The binder covers a surface of elongation factor P from Enterobacterales that is formed by β-strands and their adjoining loops, where leucines and aromatic rings lie alongside charged and polar side chains. All complexes described here are computer models, and the binding outcomes drawn from them are predicted rather than measured.

Target sequence: MINYSSNNFKIGMKFIFLNEPYFIESSDFVKPGKGQAFVRIKMRNLINEKLIDKTFKSTDSLNTADIVENDLLYLYTEKDNFYYFMYKKSFEQIMISKFIIKDKYKWLVPNQTYNIVFWNESPIFINLPNFIKLTVINTNMNVKSETINSVNKQAILSNGEIIKVPSFIKVGDKIKIDIRYKSYISRIKNK

Starting sequence of the 65-residue minibinder: DIRIRAEIINAFEFDGKLIILIRAFMKNKDDEYEILLVIIFRKEGGKYKIFKATLLRIRRLRRKQ

The two are predicted to dock like this:
């Protein structure tokens, strides 16, 4: 735990504010012609993702938050409440509750890697990867008229999501998807 | 007198190891247990040997009349 004065706050630093961990997204130092210098901070709560604006006097300080990020392998979900992950080096397992996973559960695929944010050794947040591999379970089987020859079509994925894919994609294909845009990237070849 | 039933929940390879998730039910004359277990195998000399086994959860089920 390290104490920093506000004039040393930089983007990417993590601080304890009101007993919760925050991430600095922007820092703007202001030196008015008359009056005390201050720093305008936009910072995001690492637990609930809420963004706040806070002005600090140059004499204000905060303690750093003990934040560690680890890449873990997703294993299995028990009863939609208990999400089991494994450390890649030690092969030790941890359980992460649904209150941390939230609606991100639909992007969890066994044997894929996820970044877990820990505060004081407890998981608080999951960062989804940009790309994920999913299986096509259904595609435009009952299409009428002029759409049958289009370059793209709709597909239902193994997690229930619906995306546009090239017309050559078939049921049973594994595909790589950009989670950020819910877009098709490529088909996965058999190993 | 103990009866055991087990099912594989999931199996996959990672970092040259085989990772098996198992749900087992173990019954003796008075009690029944549900067990969630991870077994990790490492390939040695053409055979898989247990590298690590972890009990994730054990839950006592209610005994039937």
């Amino acid at each position: 735990m390290i104490n920093y004065s506000s004039n040393n706050f930089k983007i990417g630093m993590k601080f304890i504010f009101l007993n919760e961990p925050y991430f600095i997204e922007s820092s703007d130092f202001v030196k008015p012609g008359k009056g005390q210098a201050f720093v305008r901070i936009k910072m995001r709560n690492l637990i609930n993702e809420k963004l706040i604006d806070k002005t600090f006097k140059s004499t204000d300080s905060l303690n750093t938050a003990d934040i560690v990020e680890n890449d873990l392998l997703y294993l299995y979900t028990e009863k939609d409440n208990f999400y089991y992950f494994m450390y890649k080096k030690s092969f030790e397992q941890i359980m992460i509750s649904k209150f941390i996973i939230k609606d991100k559960y639909k992007w969890l695929v066994p044997n894929q890697t996820y970044n877990i944010v820990f505060w004081n050794e407890s998981p608080i947040f999951i960062n989804l990867p940009n790309f994920i591999k999913l299986t096509v379970i259904n595609t435009n089987m009952n299409v009428k008229s002029e759409t049958i020859n289009s370059v793209n079509k709709q597909a239902i994925l193994s997690n229930g999501e619906i995306i546009k894919v090239p017309s050559f994609i078939k049921v049973g294909d594994k595909i790589k998807i950009d989670i950020r845009y819910k877009s098709y990237i490529s088909r996965i070849k058999n190993k | 007198d103990i009866r055991i039933r087990a099912e594989i929940i999931n199996a996959f390879e990672f970092d040259g190891k085989l990772i098996i998730l198992i749900r087992a039910f173990m019954k003796n004359k008075d009690d029944e247990y549900e067990i969630l277990l991870v077994i990790i195998f490492r390939k040695e000399g053409g055979k898989y040997k247990i590298f690590k086994a972890t009990l994730l959860r054990i839950r006592r089920l209610r005994r039937k009349q």

Four binder strands face the target, whose contact residues fall between Leu73 and Asn111. Each variant is built on and compared with the template, the best design so far, and its mutations are carried forward only if predicted binding improves.

The first variant has tryptophan in place of Phe14, a residue on the binder's first strand that rests against target Leu73, Lys88 and Phe91. It shows poorer predicted binding. Tryptophan reaches the same residues, while binder Ile40 gains contact with target Met86, and binder Leu36 and Thr54 lose their packing against Tyr84 and Gln93, respectively. The larger ring may shift how the sheet sits.

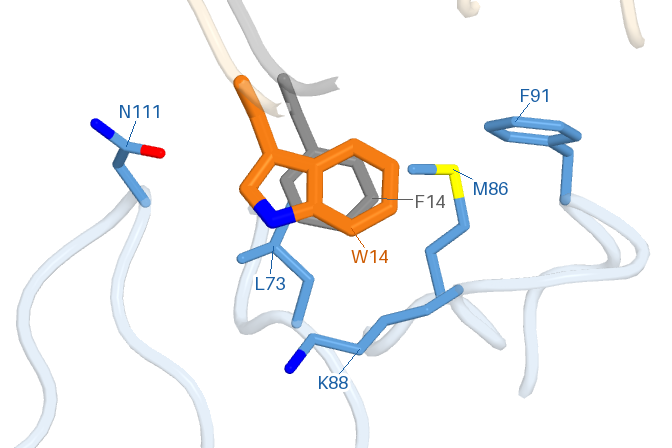
Tryptophan in place of Phe14, with the old side chain gray, the new one orange, and target Leu73, Met86, Lys88, Phe91 and Asn111 blue. Throughout, dashed lines are the polar contacts of just the one model drawn; some don't hold up in repeat predictions, and the text doesn't count them.

The next variant combines lysine in place of Leu21, which contacts target Leu75 and Tyr76 from the second strand, with arginine in place of Val38, which contacts Gln93 from the third. The predicted effect on binding is strongly unfavorable. No reliable bound arrangement emerges. Burying charges where nonpolar side chains sat is a plausible cause, although the two mutations cannot be judged separately.

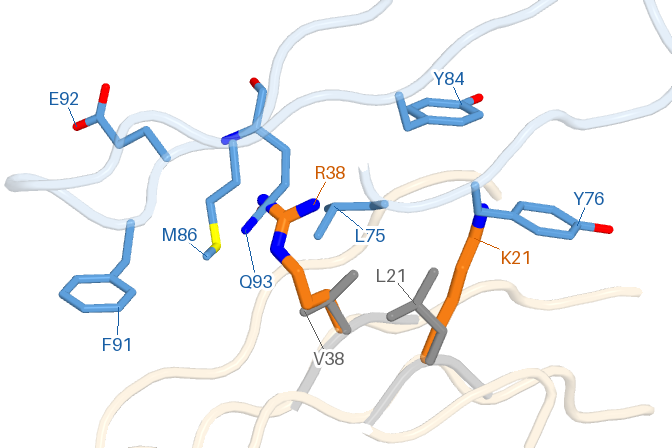
Lysine in place of Leu21 and arginine in place of Val38, overlaid on the earlier design's pose, with target Leu75, Tyr76, Tyr84, Met86, Phe91, Glu92 and Gln93.

Glutamine in place of Asn10 is paired with glutamate in place of Arg59. On the first strand, Asn10 only grazes target Leu75 and Pro110, and on the fourth, Arg59 lies near the similarly charged target Lys79. Introduced into the template, the pair produces a predicted gain in binding, and both mutations are kept. Gln10 settles against Pro110 and Glu59 forms a salt bridge with Lys79, while binder Leu36 gains contact with Glu78 and Thr54 loses its packing against Gln93. Longer reach and the exchange of repulsion for attraction could each contribute.

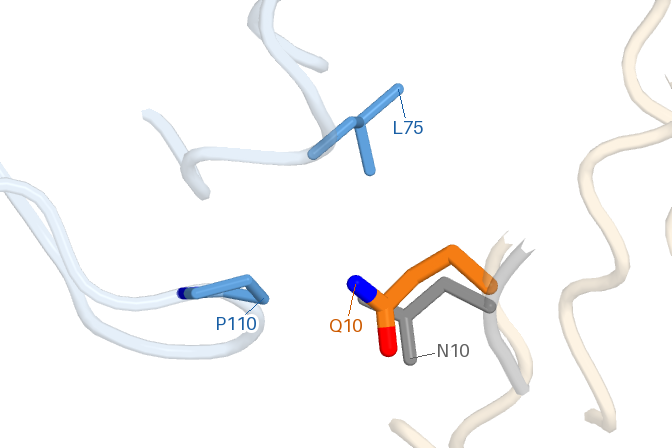
Glutamine in place of Asn10, with target Leu75 and Pro110.

Proline in place of Ile2 alters a binder loop residue with no lasting target contact. This variant shows essentially unchanged predicted binding. Proline also stays clear of the target, which probably explains the tolerance.

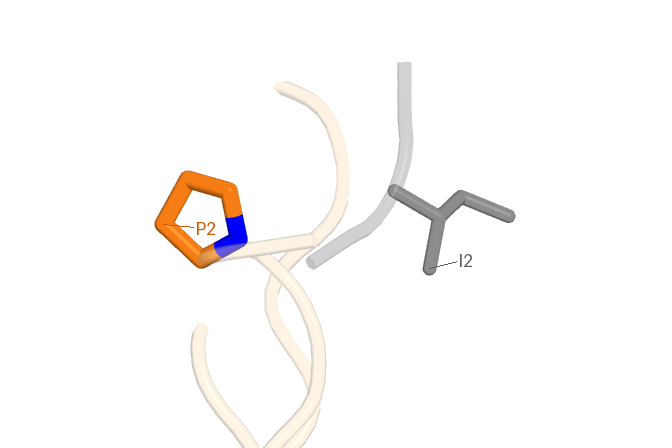
Proline in place of Ile2, with the old binder overlaid on the new pose and no target residue near enough to draw.

Aspartate in place of Gln10 comes with glutamine in place of Phe12, both on the first strand. Gln10 contacts target Pro110, and Phe12 lies against Leu73, Leu75 and Asn111. The computed effect on binding is strongly unfavorable, and the binder cannot be placed with confidence. Removing an aromatic ring from the target's leucines is a likely cost, but this variant does not separate it from the added charge.

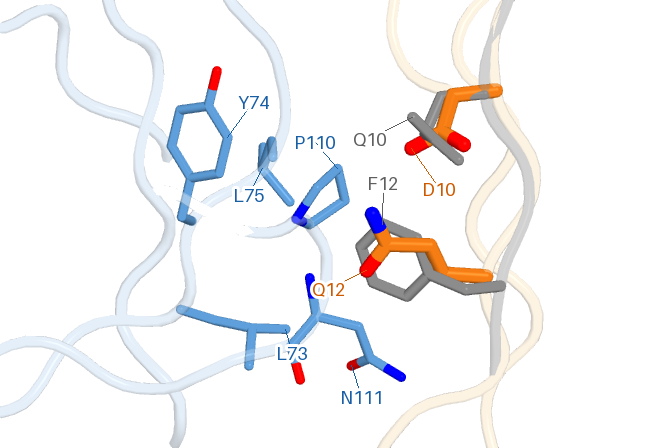
Aspartate in place of Gln10 and glutamine in place of Phe12, overlaid on the earlier design's pose, with target Leu73, Tyr74, Leu75, Pro110 and Asn111.

Leucine in place of Phe51 changes a fourth-strand residue that touches target Phe91. In the template, it produces a predicted loss in binding. Leucine still meets Phe91, but binder Phe14 no longer does, and a salt bridge from binder Glu34 to Lys79 disappears. New packing of binder Ile40 against Met86 and Thr54 against Gln93 apparently does not compensate. An aromatic partner may hold Phe91 in a better position.

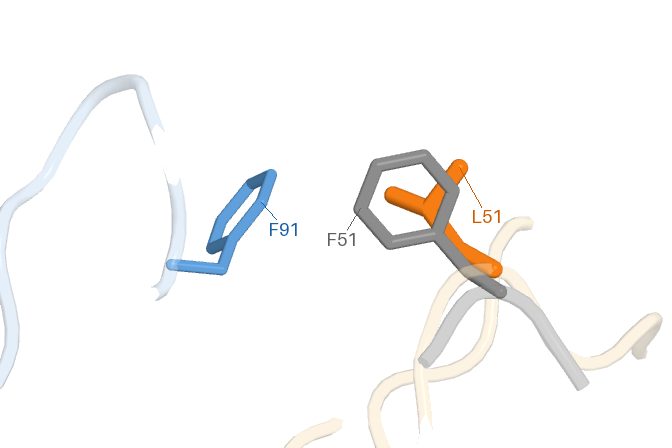
Leucine in place of Phe51, with target Phe91.

Leucine in place of Lys52 changes the neighboring binder residue, which lies along target Phe91 and Glu92. The variant shows poorer modeled binding. Leucine keeps the Phe91 contact but loses Glu92, suggesting that lysine's long chain and positive tip better suit adjacent aromatic and acidic residues.

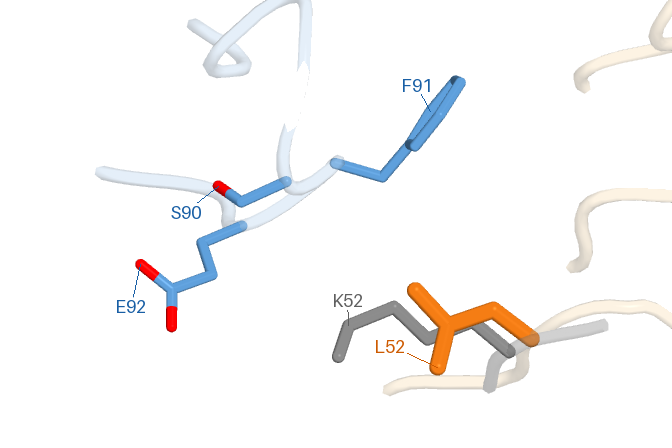
Leucine in place of Lys52, with target Ser90, Phe91 and Glu92.

Valine in place of Ile9 shortens a first-strand side chain that contacts target Tyr76. The predicted effect on binding is favorable, and this variant becomes the template. Valine retains the Tyr76 contact, and binder Lys52 gains a hydrogen bond to the backbone of target Phe91. A smaller side chain, still branched and well suited to a strand, may let the sheet seat more comfortably.

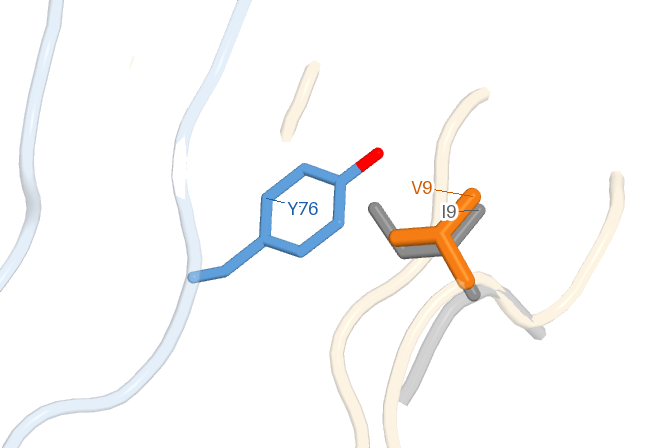
Valine in place of Ile9, with target Tyr76.

Isoleucine in place of Phe14 replaces the binder ring that spans target Leu73, Lys88 and Phe91. Introduced into the template, it produces a large loss in predicted binding. Isoleucine reaches only Leu73. The backbone hydrogen bond from binder Glu13 to Asn111 is lost, as is the packing of Leu21 against Leu75 and Leu36 against Tyr76, though Thr54 gains packing against Gln93 and Arg57 pairs with Glu78. Together with the tryptophan result, this suggests a site matched to the size and shape of phenylalanine.

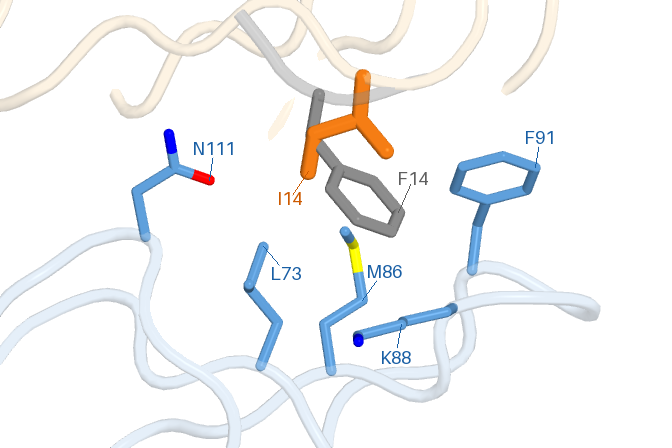
Isoleucine in place of Phe14, with target Leu73, Met86, Lys88, Phe91 and Asn111.

Serine in place of Thr54 removes a methyl group from a fourth-strand residue that hydrogen-bonds to target Gln93. The expected effect on binding is negligible. Serine makes the same bond, so the methyl appears dispensable.

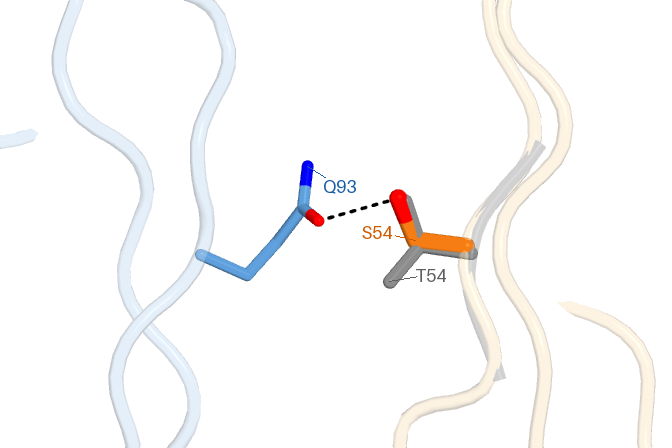
Serine in place of Thr54, with target Gln93.

Valine in place of Leu21 shortens the binder side chain lying against target Leu75 and Tyr76. The variant shows about the same predicted binding. Valine touches only Tyr76, while binder Gln10 gains a hydrogen bond to the Leu75 backbone, perhaps offsetting the lost packing.

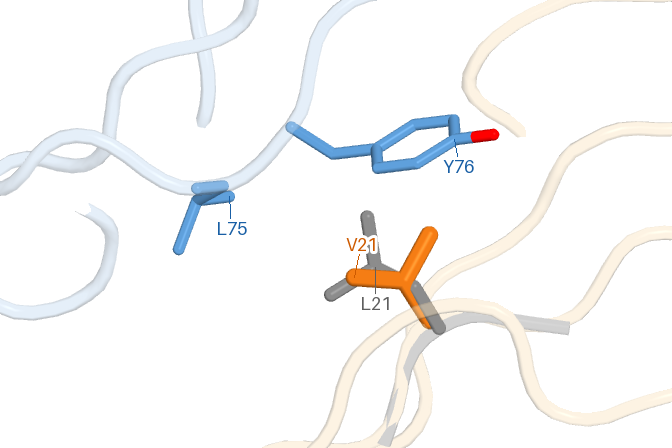
Valine in place of Leu21, with target Leu75 and Tyr76.

Threonine in place of Ile20 is combined with serine in place of Thr54. Ile20, on the second strand, has no persistent target contact, whereas Thr54 hydrogen-bonds to target Gln93. The modeled effect on binding is roughly neutral. Thr20 does not engage the target and Ser54 preserves the bond, consistent with the result for serine alone.

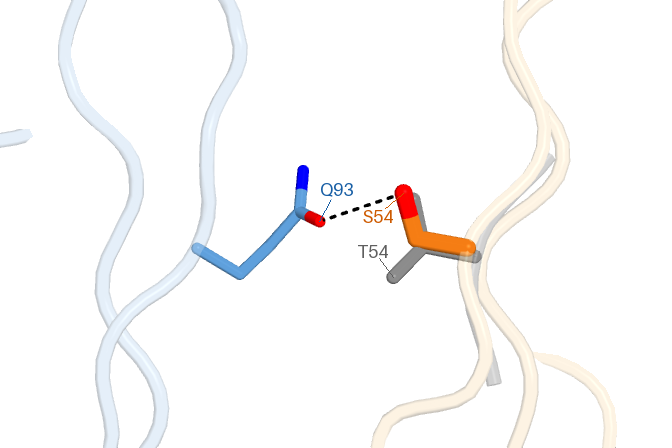
Serine in place of Thr54 in the double variant, with target Gln93.

Lysine in place of Glu13 reverses the charge of a first-strand residue that makes a backbone hydrogen bond to target Asn111. In the template, it produces no appreciable change in predicted binding. The bond persists, presumably because it does not depend on the side chain.

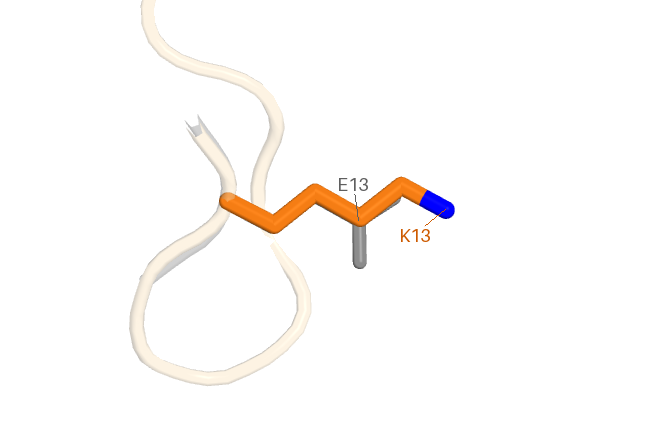
Lysine in place of Glu13, with no target residue near enough to draw.

Methionine in place of Leu21 puts a more flexible side chain at the binder position contacting target Leu75 and Tyr76. This variant shows little change in computed binding. Methionine keeps both contacts, and binder Gln10 adds packing against Tyr76 and a hydrogen bond to the Leu75 backbone, without evident benefit. Position 21 seems to accept several nonpolar shapes.

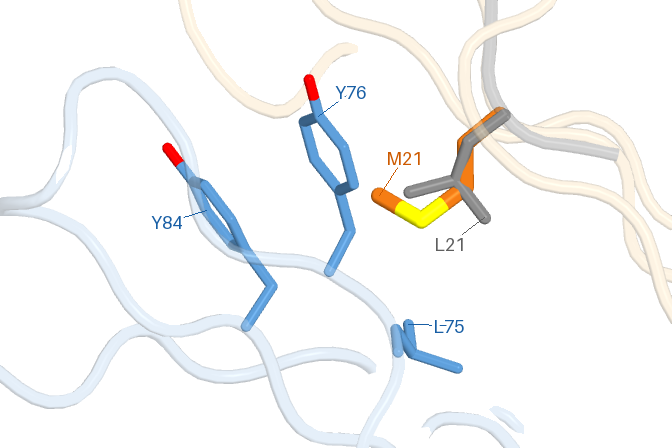
Methionine in place of Leu21, with target Leu75, Tyr76 and Tyr84.

Glutamine in place of Arg57 removes the charge from a fourth-strand residue resting on target Phe82. The predicted effect on binding is close to null. Glutamine keeps that contact and hydrogen-bonds to target Tyr84, while binder Lys52 gains a salt bridge with Glu92. These polar links may do little more than replace interactions with water.

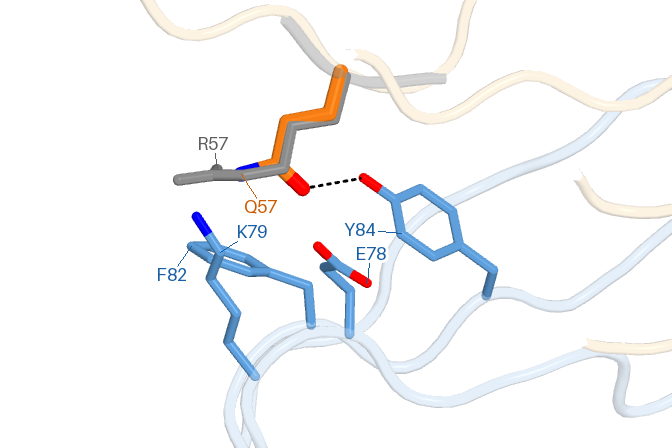
Glutamine in place of Arg57, with target Glu78, Lys79, Phe82 and Tyr84.

Glutamine in place of Phe12, now on its own, replaces a binder ring that contacts target Leu73, Leu75, Pro110 and Asn111. Introduced into the template, it produces a large predicted loss in binding. The modeled complex is too uncertain to assign contacts. This mutation is thus damaging even without aspartate at position 10, probably because a polar amide cannot cover the largely nonpolar patch as the ring does.

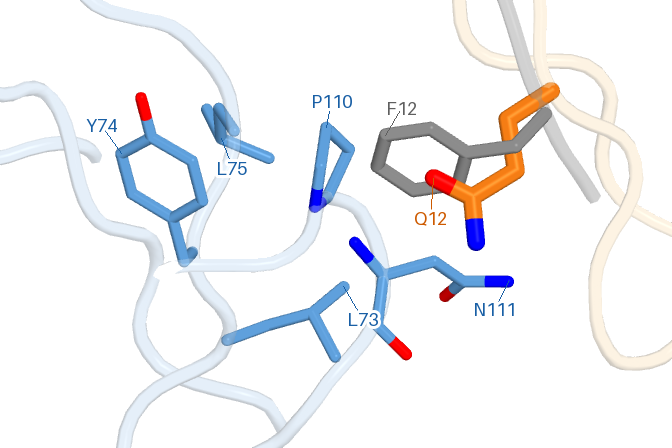
Glutamine in place of Phe12, overlaid on the earlier design's pose, with target Leu73, Tyr74, Leu75, Pro110 and Asn111.

Tyrosine in place of Val9 brings an aromatic ring to the binder position touching target Tyr76. The variant shows much poorer predicted binding. Tyrosine still contacts Tyr76, but binder Arg23 loses its hydrogen bond to that residue, Phe12 parts from Pro110 and Leu36 from Glu78. Binder Thr54 gains packing against Gln93, and Arg57 a salt bridge with Glu78. The bulky ring probably displaces its neighbors, in keeping with the advantage of valine over isoleucine.

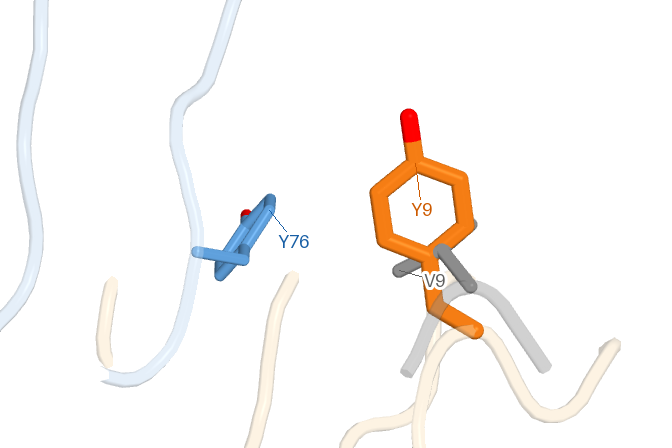
Tyrosine in place of Val9, with target Tyr76.

The best design overall has valine in place of Ile9, glutamine in place of Asn10 and glutamate in place of Arg59. Its interface is modeled with confidence, and its predicted binding is far better than that of the starting design.

Final sequence: DIRIRAEIVQAFEFDGKLIILIRAFMKNKDDEYEILLVIIFRKEGGKYKIFKATLLRIERLRRKQ

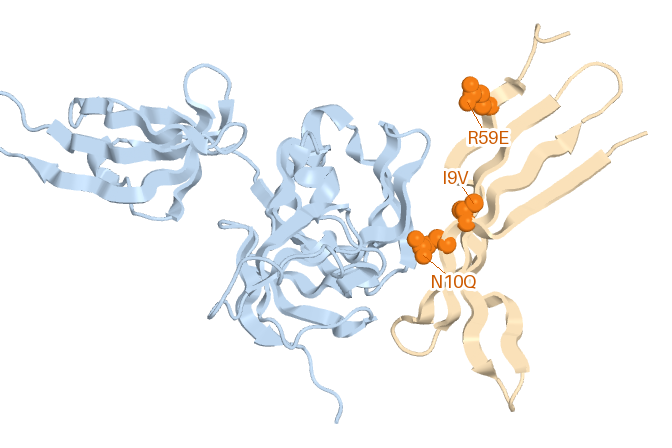
The whole final complex, with the target pale blue, the binder pale orange and the side chains that differ from the start as orange spheres.

Against this target, the predictions favor phenylalanine at binder positions 12, 14 and 51, together covering target Leu73, Leu75 and Phe91, with lysine at 52 alongside Phe91. Near target Tyr76, they favor a compact valine at 9 and accept leucine, valine or methionine at 21. Glutamine at 10, against Pro110, and glutamate at 59, opposite Lys79, are favored as a pair. Either threonine or serine at 54 supplies the hydrogen bond to Gln93, and positions 2, 13, 20 and 57 tolerate the mutations tried. The predictions argue against a polar amide at 12, a larger ring or an aliphatic substitute at 14, a bulky ring at 9, leucine at 51 or 52, and positive charges placed together at 21 and 38.